Side-chain swaps in an antibody against ferrous iron transport protein A

The target is bacterial ferrous iron transport protein A: MRIQMTTLKELPVGGKALIRKVGGNPVLKKRLLIMGVVPGTRVSVDNVAPLGDPIDIALKGFHLSLRKEEAEFIEVEVL

The starting antibody Fv, with each chain numbered sequentially, is: VH: QVQLQQSGSELVRPGASVKLSCKASGYTFIFYYMHWVKQRPGQGLEWIGTIFSGNGAAYYDEKFKNKATLTVDTSSSTAFMQLSSLTSEDSAVYFCTRDDYDDGSPWYFAYWGQGTLVTVSA VL: QAVVTQESALTTSPGETVTLTCRSSTGAVTDHIERNWVQEKPDHFFTGLIGDRNNRAPGVPARFSGSLIGHKAALTITGAQTEDESVYFCALITVDIDVFGGGTKLTVL

In silico complex, binder last:
């Protein structure tokens, strides 16, 4: 059995994952936490725009659009 | 340090509504999800739903979608659960509980309030 | 909808090793399913005990450990003490909903 770790940026459309770590500089981390992107939150990718940005994700109870620069700092465990 | 202080017990009639509160302290309220859990004697625990305190978005177990309404007041760091159209099946102890994610590893239901007893009396 | 099943009661003695289990009606409990254990002490005093695979909450003694045994989540208490007499709930965290077991009452005589 393998635990696969990646970033939210690399998760394909329809992919589901568990947020493990929110990285980046302190300003970005605080911004992501306030948006509801917190460790322990389950997420799925709804859509990726044609140029790969923004990335639309579903969280419990709501949806967000993220830029690639934000998503690359969100470490996830693939479910 | 993390504390969840719940409102006092309620004795209510069938068909009424009740609003329970959970006041949080010791952490930044808007960064966390809050769960609500029901406990009836001999029934174990039932997850009711979850609300993100930062934006008030709530998500419910299907059994509770038409029973419970979750809200937050960020100015007072308080989460609320309203239970509507009460019946004897709603008599239970209700808890608020918060997840944690120390060191990047989550554990769910890490901190609990003391519970609020709701008794629905015919 | 998933049903999470635990032993209703177990009895052990001080110094013995006891293992509580938690199974899901939807299939084997695997490393992809988050497994959490919560302890209830008298007067509805709940605390988180074990999270993730075996992440002990702060202050939880090392005698408590989480594992997988035979496709079930397991909580093992190695060298049980009288203070461990409690009700223990497992929670299995799925993609869609969080599901609790019915709880195991552990008696330590």
């Amino acid at each position: 059995m393998r635990i696969q770790m990646t970033t939210l940026k690399e998760l394909p459309v329809g992919g589901k994952a568990l947020i493990r770590k929110v990285g980046g500089n302190p300003v970005l981390k605080k911004r992501l936490l306030i948006m509801g992107v917190v460790p322990g939150t389950r997420v799925s990718v709804d859509n990726v725009a044609p140029l790969g940005d923004p990335i639309d994700i579903a969280l419990k109870g709501f949806h967000l659009s993220l830029r690639k620069e934000e998503a690359e700092f969100i470490e996830v465990e693939v479910l | 340090q993390v504390q969840l202080q719940q409102s006092g017990s309620e004795l209510v009639r069938p068909g009424a509504s009740v609003k329970l509160s959970c006041k949080a302290s010791g952490y930044t309220f808007i960064f966390y999800y809050m769960h609500w859990v029901k406990q009836r004697p001999g029934q174990g625990l039932e997850w009711i739903g979850t609300i993100f305190s930062g934006n008030g978005a709530a998500y419910y177990d299907e059994k509770f979608k038409n029973k419970a309404t979750l809200t937050v007041d960020t100015s007072s760091s308080t989460a609320f659960m309203q239970l509507s159209s009460l019946t004897s099946e709603d008599s239970a102890v209700y808890f608020c509980t918060r997840d944690d994610y120390d060191d990047g590893s989550p554990w769910y239901f890490a901190y609990w309030g003391q519970g609020t007893l709701v008794t629905v009396s015919a | 909808q998933a049903v999470v099943t635990q032993e209703s009661a177990l009895t052990t003695s001080p110094g013995e090793t006891v293992t509580l289990t938690c199974r899901s009606s939807t299939g084997a409990v695997t490393d992809h399913i988050e497994r959490n254990w919560v302890q209830e002490k008298p007067d509805h005093f709940f605390t988180g005990l074990i999270g993730d695979r075996n992440n002990r909450a702060p202050g939880v003694p090392a005698r408590f450990s989480g594992s997988l045994i035979g496709h079930k989540a397991a909580l093992t208490i190695t060298g049980a003490q009288t203070e461990d007499e409690s009700v223990y709930f497992c929670a299995l965290i799925t993609v869609d909903i969080d599901v609790f077991g019915g709880g195991t009452k552990l008696t330590v005589l």

Every structure and every effect on binding described here comes from computation, and none has been measured.

1. We begin with heavy-chain Pro106Val, in CDR-H3, where the proline rests against target Gly40. Predicted binding is greatly improved, and this becomes the working design. Valine keeps the Gly40 contact. Elsewhere, heavy-chain Ile30 reaches target Ile34 and light-chain Arg53 settles against target Arg20, while light-chain Glu34 loses its salt bridge to that arginine. Releasing proline's backbone constraint may let the loop seat itself better.

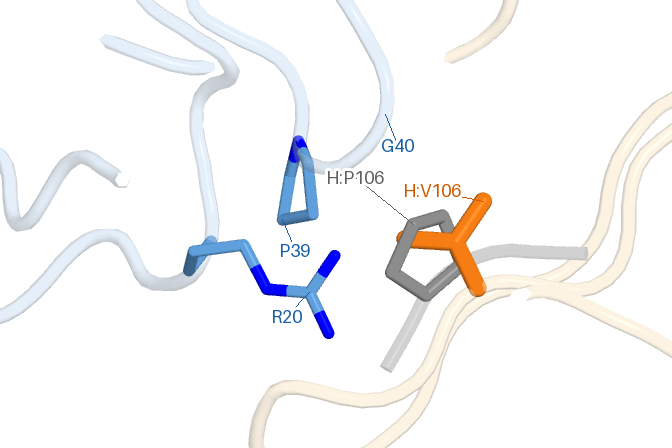
Heavy-chain Pro106Val, with the old side chain in gray, the new one in orange, and target Arg20, Pro39 and Gly40 in blue. These views use one predicted model apiece and draw its polar contacts as dashes; the description keeps to bonds found in a majority of the models.

2. Next comes light-chain Arg53Leu, in CDR-L2. The arginine forms a salt bridge with target Glu77, but also lies against the like-charged target Arg20. Predicted binding is essentially unchanged, so we keep arginine. Leucine only grazes target Ile3 and Arg20. An attraction and a repulsion disappear together, and they plausibly cancel.

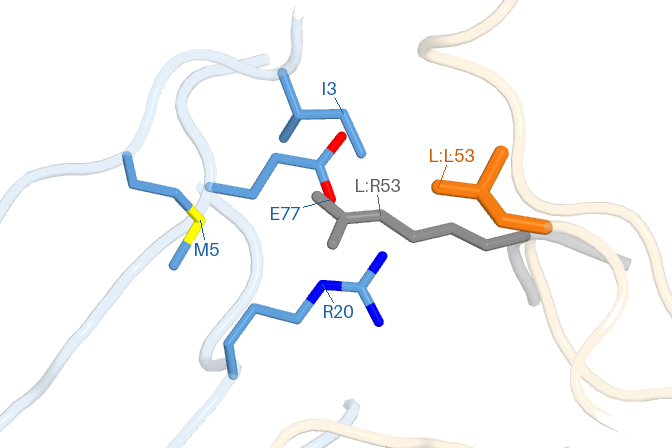
Light-chain Arg53Leu beside target Ile3, Met5, Arg20 and Glu77.

3. Heavy-chain Tyr101Ile replaces a CDR-H3 ring that lies on Val38 and Pro39 in a target loop. The variant scores far below the working design and is dropped. Isoleucine holds on to Pro39 but loses Val38. Although it is hydrophobic, its branched shape probably covers this patch less well than a flat ring.

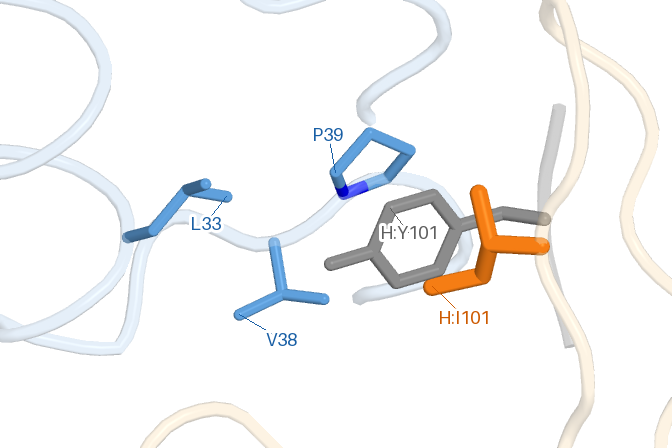
Heavy-chain Tyr101Ile with target Leu33, Val38 and Pro39.

4. This step pairs two heavy-chain swaps, Asn55Asp and Gly104Asp. Asn55, in CDR-H2, just brushes target Phe62, and the backbone of Gly104, in CDR-H3, hydrogen-bonds to target Arg20. Predicted binding is sharply reduced, and neither swap stays. Asp55 still brushes Phe62, Asp104 finds no lasting partner, and neighbouring heavy-chain Asp103 loses its salt bridge to target Lys21. The loop may need glycine's flexibility, but this pair alone cannot tell us which swap does the damage.

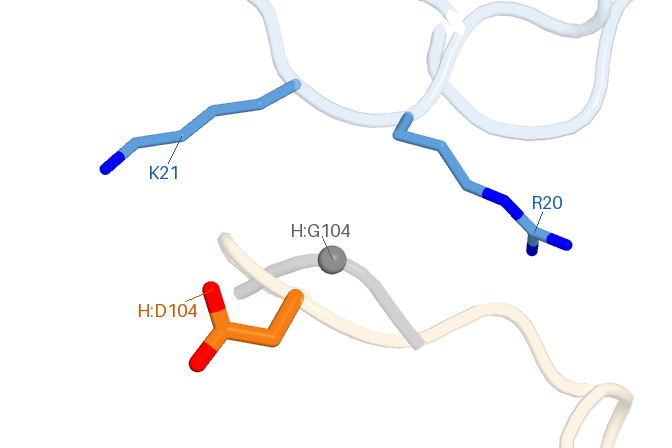
Heavy-chain Gly104Asp near target Arg20 and Lys21.

5. Now we combine heavy-chain Tyr101Val with light-chain His32Tyr. The original tyrosine covers target Val38 and Pro39, and the histidine, in CDR-L1, touches target Met1. The pair scores far below the working design and is set aside. The complex cannot be modelled reliably, so we have no new contacts to read. Losing the ring at heavy-chain 101 is a reasonable suspect after step 3, though the light-chain swap may contribute.

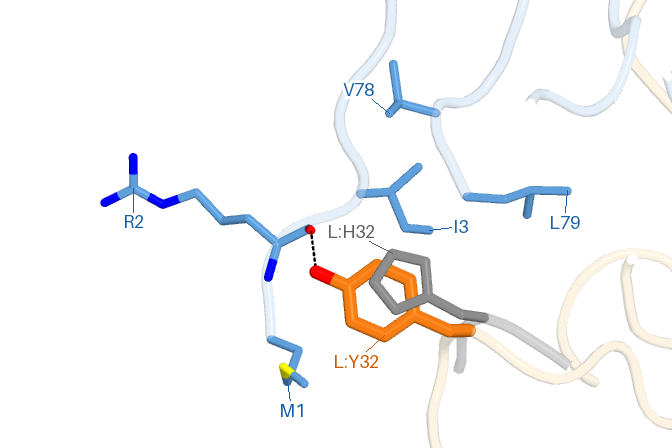
Light-chain His32Tyr with target Met1, Arg2, Ile3, Val78 and Leu79.

6. Here heavy-chain Asn55Asp appears alone, changing the residue that lightly touches target Phe62. Predicted binding is greatly reduced, and asparagine stays. No dependable arrangement of the complex emerges, so contacts cannot explain the loss. The two side chains are nearly the same size, which points to the added charge or the missing hydrogen-bond donor. This swap could account for step 4 by itself, leaving the effect of Gly104Asp unknown.

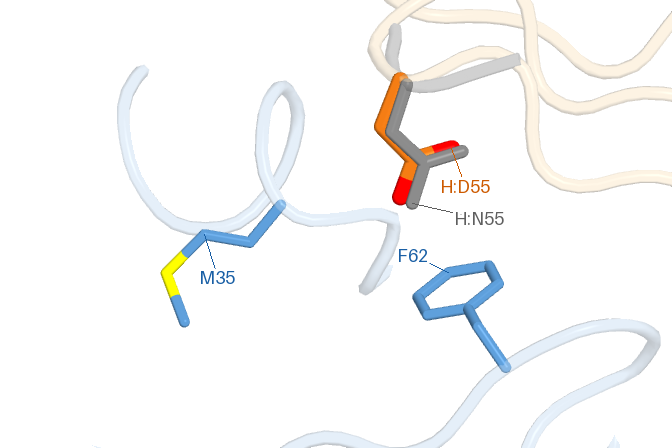
Heavy-chain Asn55Asp, laid onto the earlier design's pose, near target Met35 and Phe62.

7. Heavy-chain Tyr33Asp comes with light-chain Thr30Trp. The tyrosine, in CDR-H1, sits against target Thr41, while the threonine, in CDR-L1, has no consistent contact. This combination scores far below the working design, and we discard it. Its placement on the target is too uncertain to interpret. Trading an interface ring for a short acid could be costly, as could the bulk of tryptophan, and we cannot separate the two.

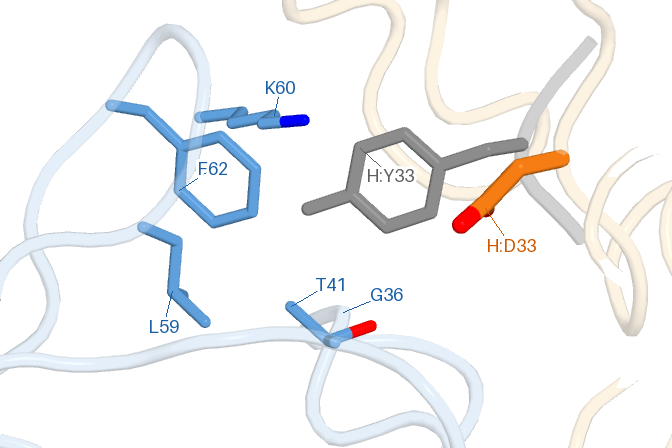
Heavy-chain Tyr33Asp, superimposed on the earlier design's pose, with target Gly36, Thr41, Leu59, Lys60 and Phe62.

8. The next swaps are heavy-chain Tyr59Arg and light-chain Val95Thr. The tyrosine, in CDR-H2, lies along target Lys60 and Gly61, and the valine, in CDR-L3, skims target Lys16, Arg42 and Lys60. Predicted binding hardly moves, so the working design stands. Arg59 keeps the Lys60 contact and Thr95 hydrogen-bonds to Arg42, while heavy-chain Phe52 comes away from target Phe62. The new polar contact may offset the lost packing.

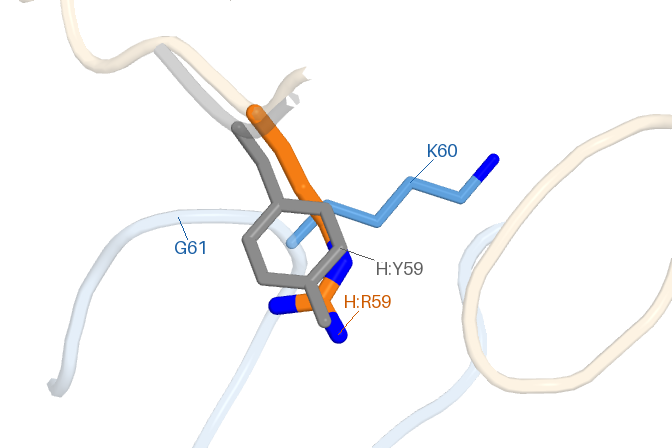
Heavy-chain Tyr59Arg beside target Lys60 and Gly61.

9. Heavy-chain Tyr101Lys puts a long, charged side chain in place of the ring on target Val38 and Pro39. The result is a large reduction in predicted binding, and we retain tyrosine. Lysine still reaches both residues, so merely touching them seems insufficient. A flexible chain ending in a charge is probably a poor substitute for a rigid aromatic face on this nonpolar patch.

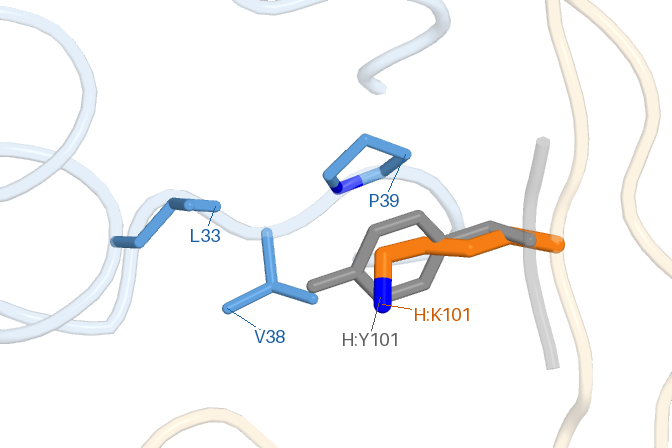
Heavy-chain Tyr101Lys with target Leu33, Val38 and Pro39.

10. Light-chain Val95Phe enlarges the residue that only skims target Lys16, Arg42 and Lys60. It scores above the working design and is carried forward. Phenylalanine lies against target Lys16, Arg42, Val43 and Leu79, and its backbone hydrogen-bonds to Lys60, as does that of light-chain Asp96. Light-chain Glu34 also regains its salt bridge to target Arg20. The ring likely fills space that valine leaves open over the target's strands, where even lysine and arginine offer hydrocarbon stems to lean on.

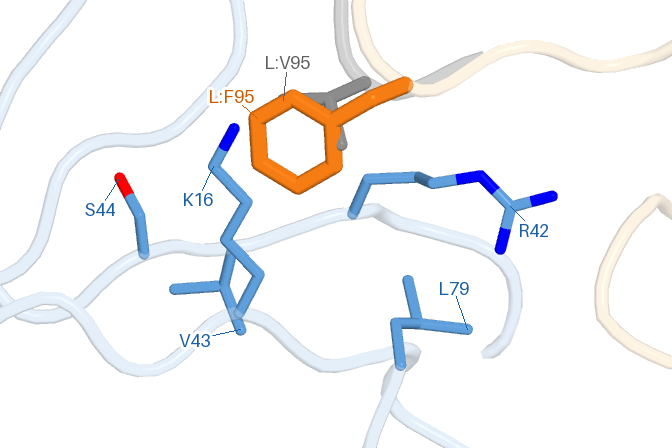
Light-chain Val95Phe among target Lys16, Arg42, Val43, Ser44 and Leu79.

11. Also in CDR-L3, light-chain Asp98Glu lengthens an acid that currently has no stable partner on the target. Predicted binding stays about level, and aspartate remains. Glutamate makes only glancing contact with target Lys60, while light-chain His32 loses target Met1. The extra reach apparently adds little without a firm salt bridge.

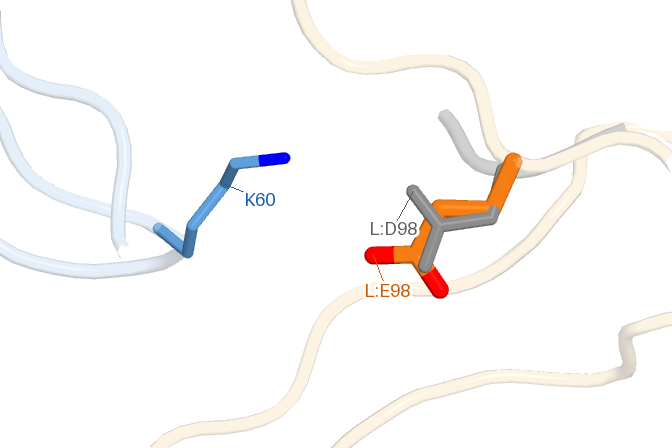
Light-chain Asp98Glu near target Lys60.

12. With heavy-chain Tyr101Trp, we return to the tyrosine covering target Val38 and Pro39. The variant scores about the same as the working design and is not adopted. Tryptophan preserves both contacts. Set beside isoleucine and lysine, this suggests that the broad aromatic face is what matters, and such faces commonly stack well on proline.

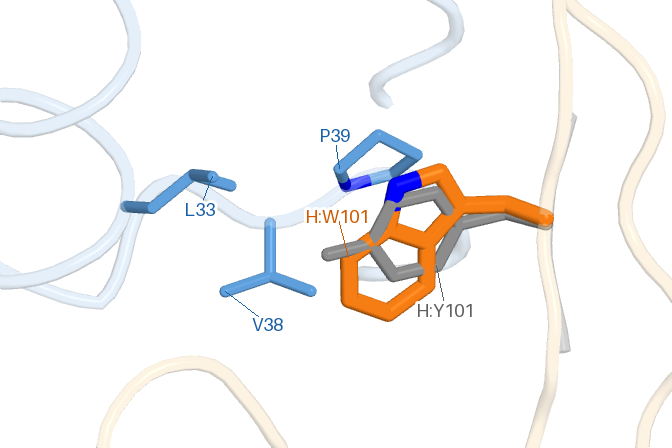
Heavy-chain Tyr101Trp with target Leu33, Val38 and Pro39.

13. Heavy-chain Phe31Asp changes a CDR-H1 residue that rests on Lys30, Leu33 and Ile34 of a target helix. Predicted binding is strongly reduced, so phenylalanine stays. Aspartate scarcely reaches target Leu33, Ile34 and Val38, and forms no salt bridge with Lys30. Heavy-chain Tyr33 also loses its hydrogen bond to the backbone of target Gly36. Despite its lysine, this helix face seems to call for hydrophobic cover.

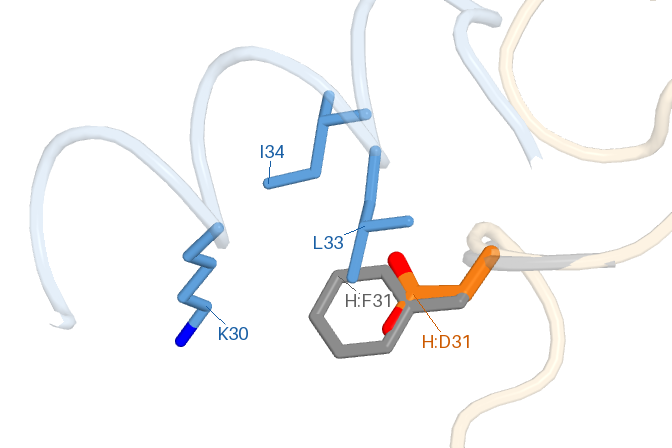
Heavy-chain Phe31Asp beside target Lys30, Leu33 and Ile34.

14. We now take heavy-chain Phe52His together with light-chain Glu34Leu. The phenylalanine, in CDR-H2, contacts target Ile34, Met35, Gly36, Val38 and Phe62. The glutamate, in CDR-L1, touches target Leu18 and pairs with Arg20, but sits near the target's acidic Glu77. Predicted binding is improved, and both swaps enter the working design. His52 keeps Ile34 and Gly36 and hydrogen-bonds to the backbone of target Leu33, while heavy-chain Asn55 gains a hydrogen bond to the backbone of Met35. Leu34 stays on Leu18, shedding both the salt bridge and the repulsion. The gain could come from the hydrogen bonds, from removing an awkwardly placed charge, or from both.

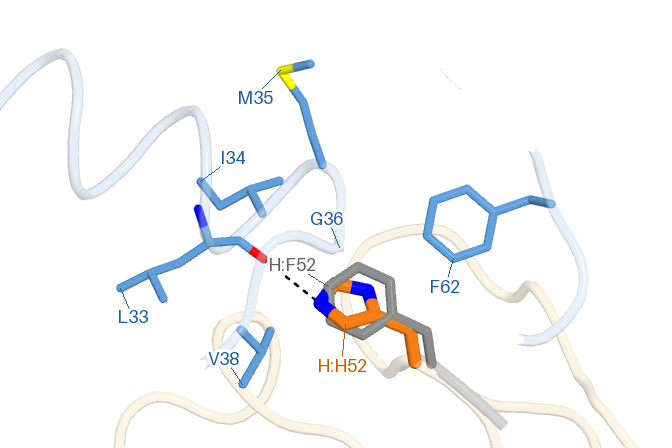
Heavy-chain Phe52His with target Leu33, Ile34, Met35, Gly36, Val38 and Phe62.

15. Heavy-chain Tyr108Phe is paired with light-chain His32Arg. The tyrosine, in CDR-H3, leans on target Gly40 and hydrogen-bonds to its backbone, and the histidine touches target Met1. There is no appreciable change in predicted binding, and neither swap is kept. Phe108 stays against Gly40 without the hydrogen bond, and Arg32 just grazes target Leu79. Neither the hydroxyl nor the Met1 contact looks essential, though opposing effects could be hidden in the pair.

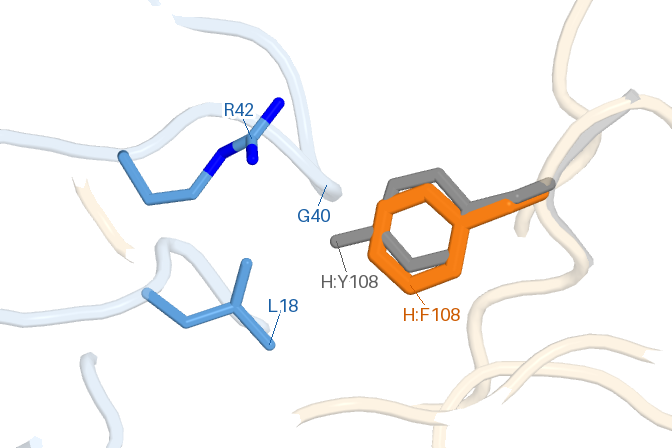
Heavy-chain Tyr108Phe near target Leu18, Gly40 and Arg42.

16. This step joins heavy-chain Met34Ile and Tyr101Trp. The methionine, in CDR-H1, makes no sustained contact with the target, and the tyrosine lies on target Val38 and Pro39. The pair scores about level with the working design, which we leave as it is. Isoleucine likewise stays off the target, and tryptophan covers the same two residues. Both swaps appear to be tolerated.

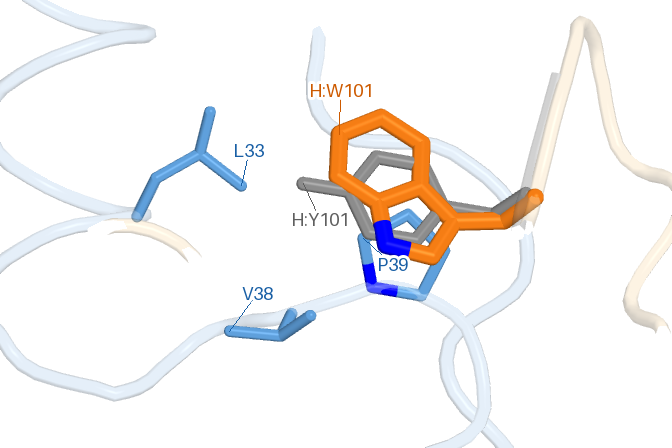
Heavy-chain Tyr101Trp beside target Leu33, Val38 and Pro39.

17. Heavy-chain Tyr101Trp is then made alone in the current working design, again replacing the ring on target Val38 and Pro39. Predicted binding is effectively unchanged, and tyrosine stays. Tryptophan keeps both contacts and this time also reaches target Leu33. Presumably tyrosine already supplies most of what this patch rewards.

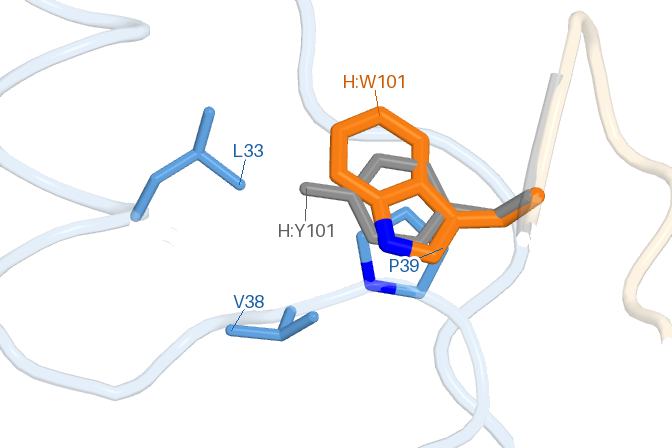
Heavy-chain Tyr101Trp shown with target Leu33, Val38 and Pro39.

The best design overall is the one from step 14, and it scores far above the start. It carries heavy-chain Pro106Val and Phe52His with light-chain Val95Phe and Glu34Leu, and its interface is modelled with confidence.

Its sequence is: VH: QVQLQQSGSELVRPGASVKLSCKASGYTFIFYYMHWVKQRPGQGLEWIGTIHSGNGAAYYDEKFKNKATLTVDTSSSTAFMQLSSLTSEDSAVYFCTRDDYDDGSVWYFAYWGQGTLVTVSA VL: QAVVTQESALTTSPGETVTLTCRSSTGAVTDHILRNWVQEKPDHFFTGLIGDRNNRAPGVPARFSGSLIGHKAALTITGAQTEDESVYFCALITFDIDVFGGGTKLTVL

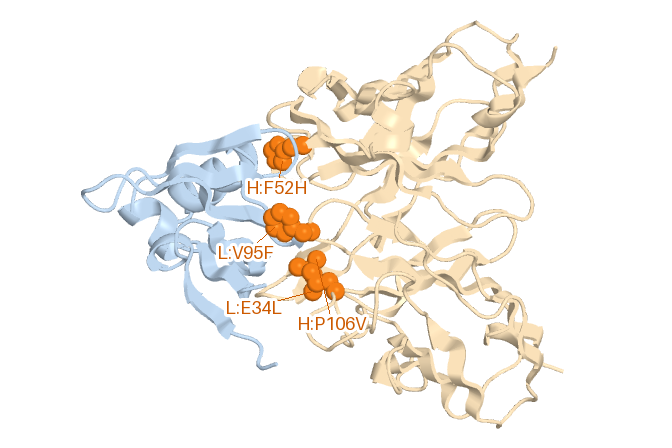
The whole final complex, with the target in pale blue, the antibody in pale orange, and the side chains that differ from the start as orange spheres.

So what does this target want from a binder? The predictions favor aromatic rings on three patches: heavy-chain Phe31 on the target helix at Leu33 and Ile34, tyrosine or tryptophan at heavy-chain 101 over target Val38 and Pro39, and light-chain Phe95 on the target strands around Lys16, Arg42 and Val43. They also strongly favor valine over proline at heavy-chain 106, beside target Pro39 and Gly40.

Around these anchors, the favored design offers hydrogen bonds to the target's backbone, including those from heavy-chain Tyr33, His52 and Asn55, and places an uncharged light-chain Leu34 on target Leu18. The histidine and leucine are supported only as a pair. The swaps tried at light-chain 53 and 98 make little predicted difference, nor do the pairs involving heavy-chain 59 and 108.

The predictions argue against isoleucine or lysine at heavy-chain 101, and against aspartate at heavy-chain 31 or 55, even though position 55 has little contact when it is tested. The target presents several lysines and arginines, yet every variant that adds an aspartate to the heavy chain, alone or in a pair, has much weaker predicted binding.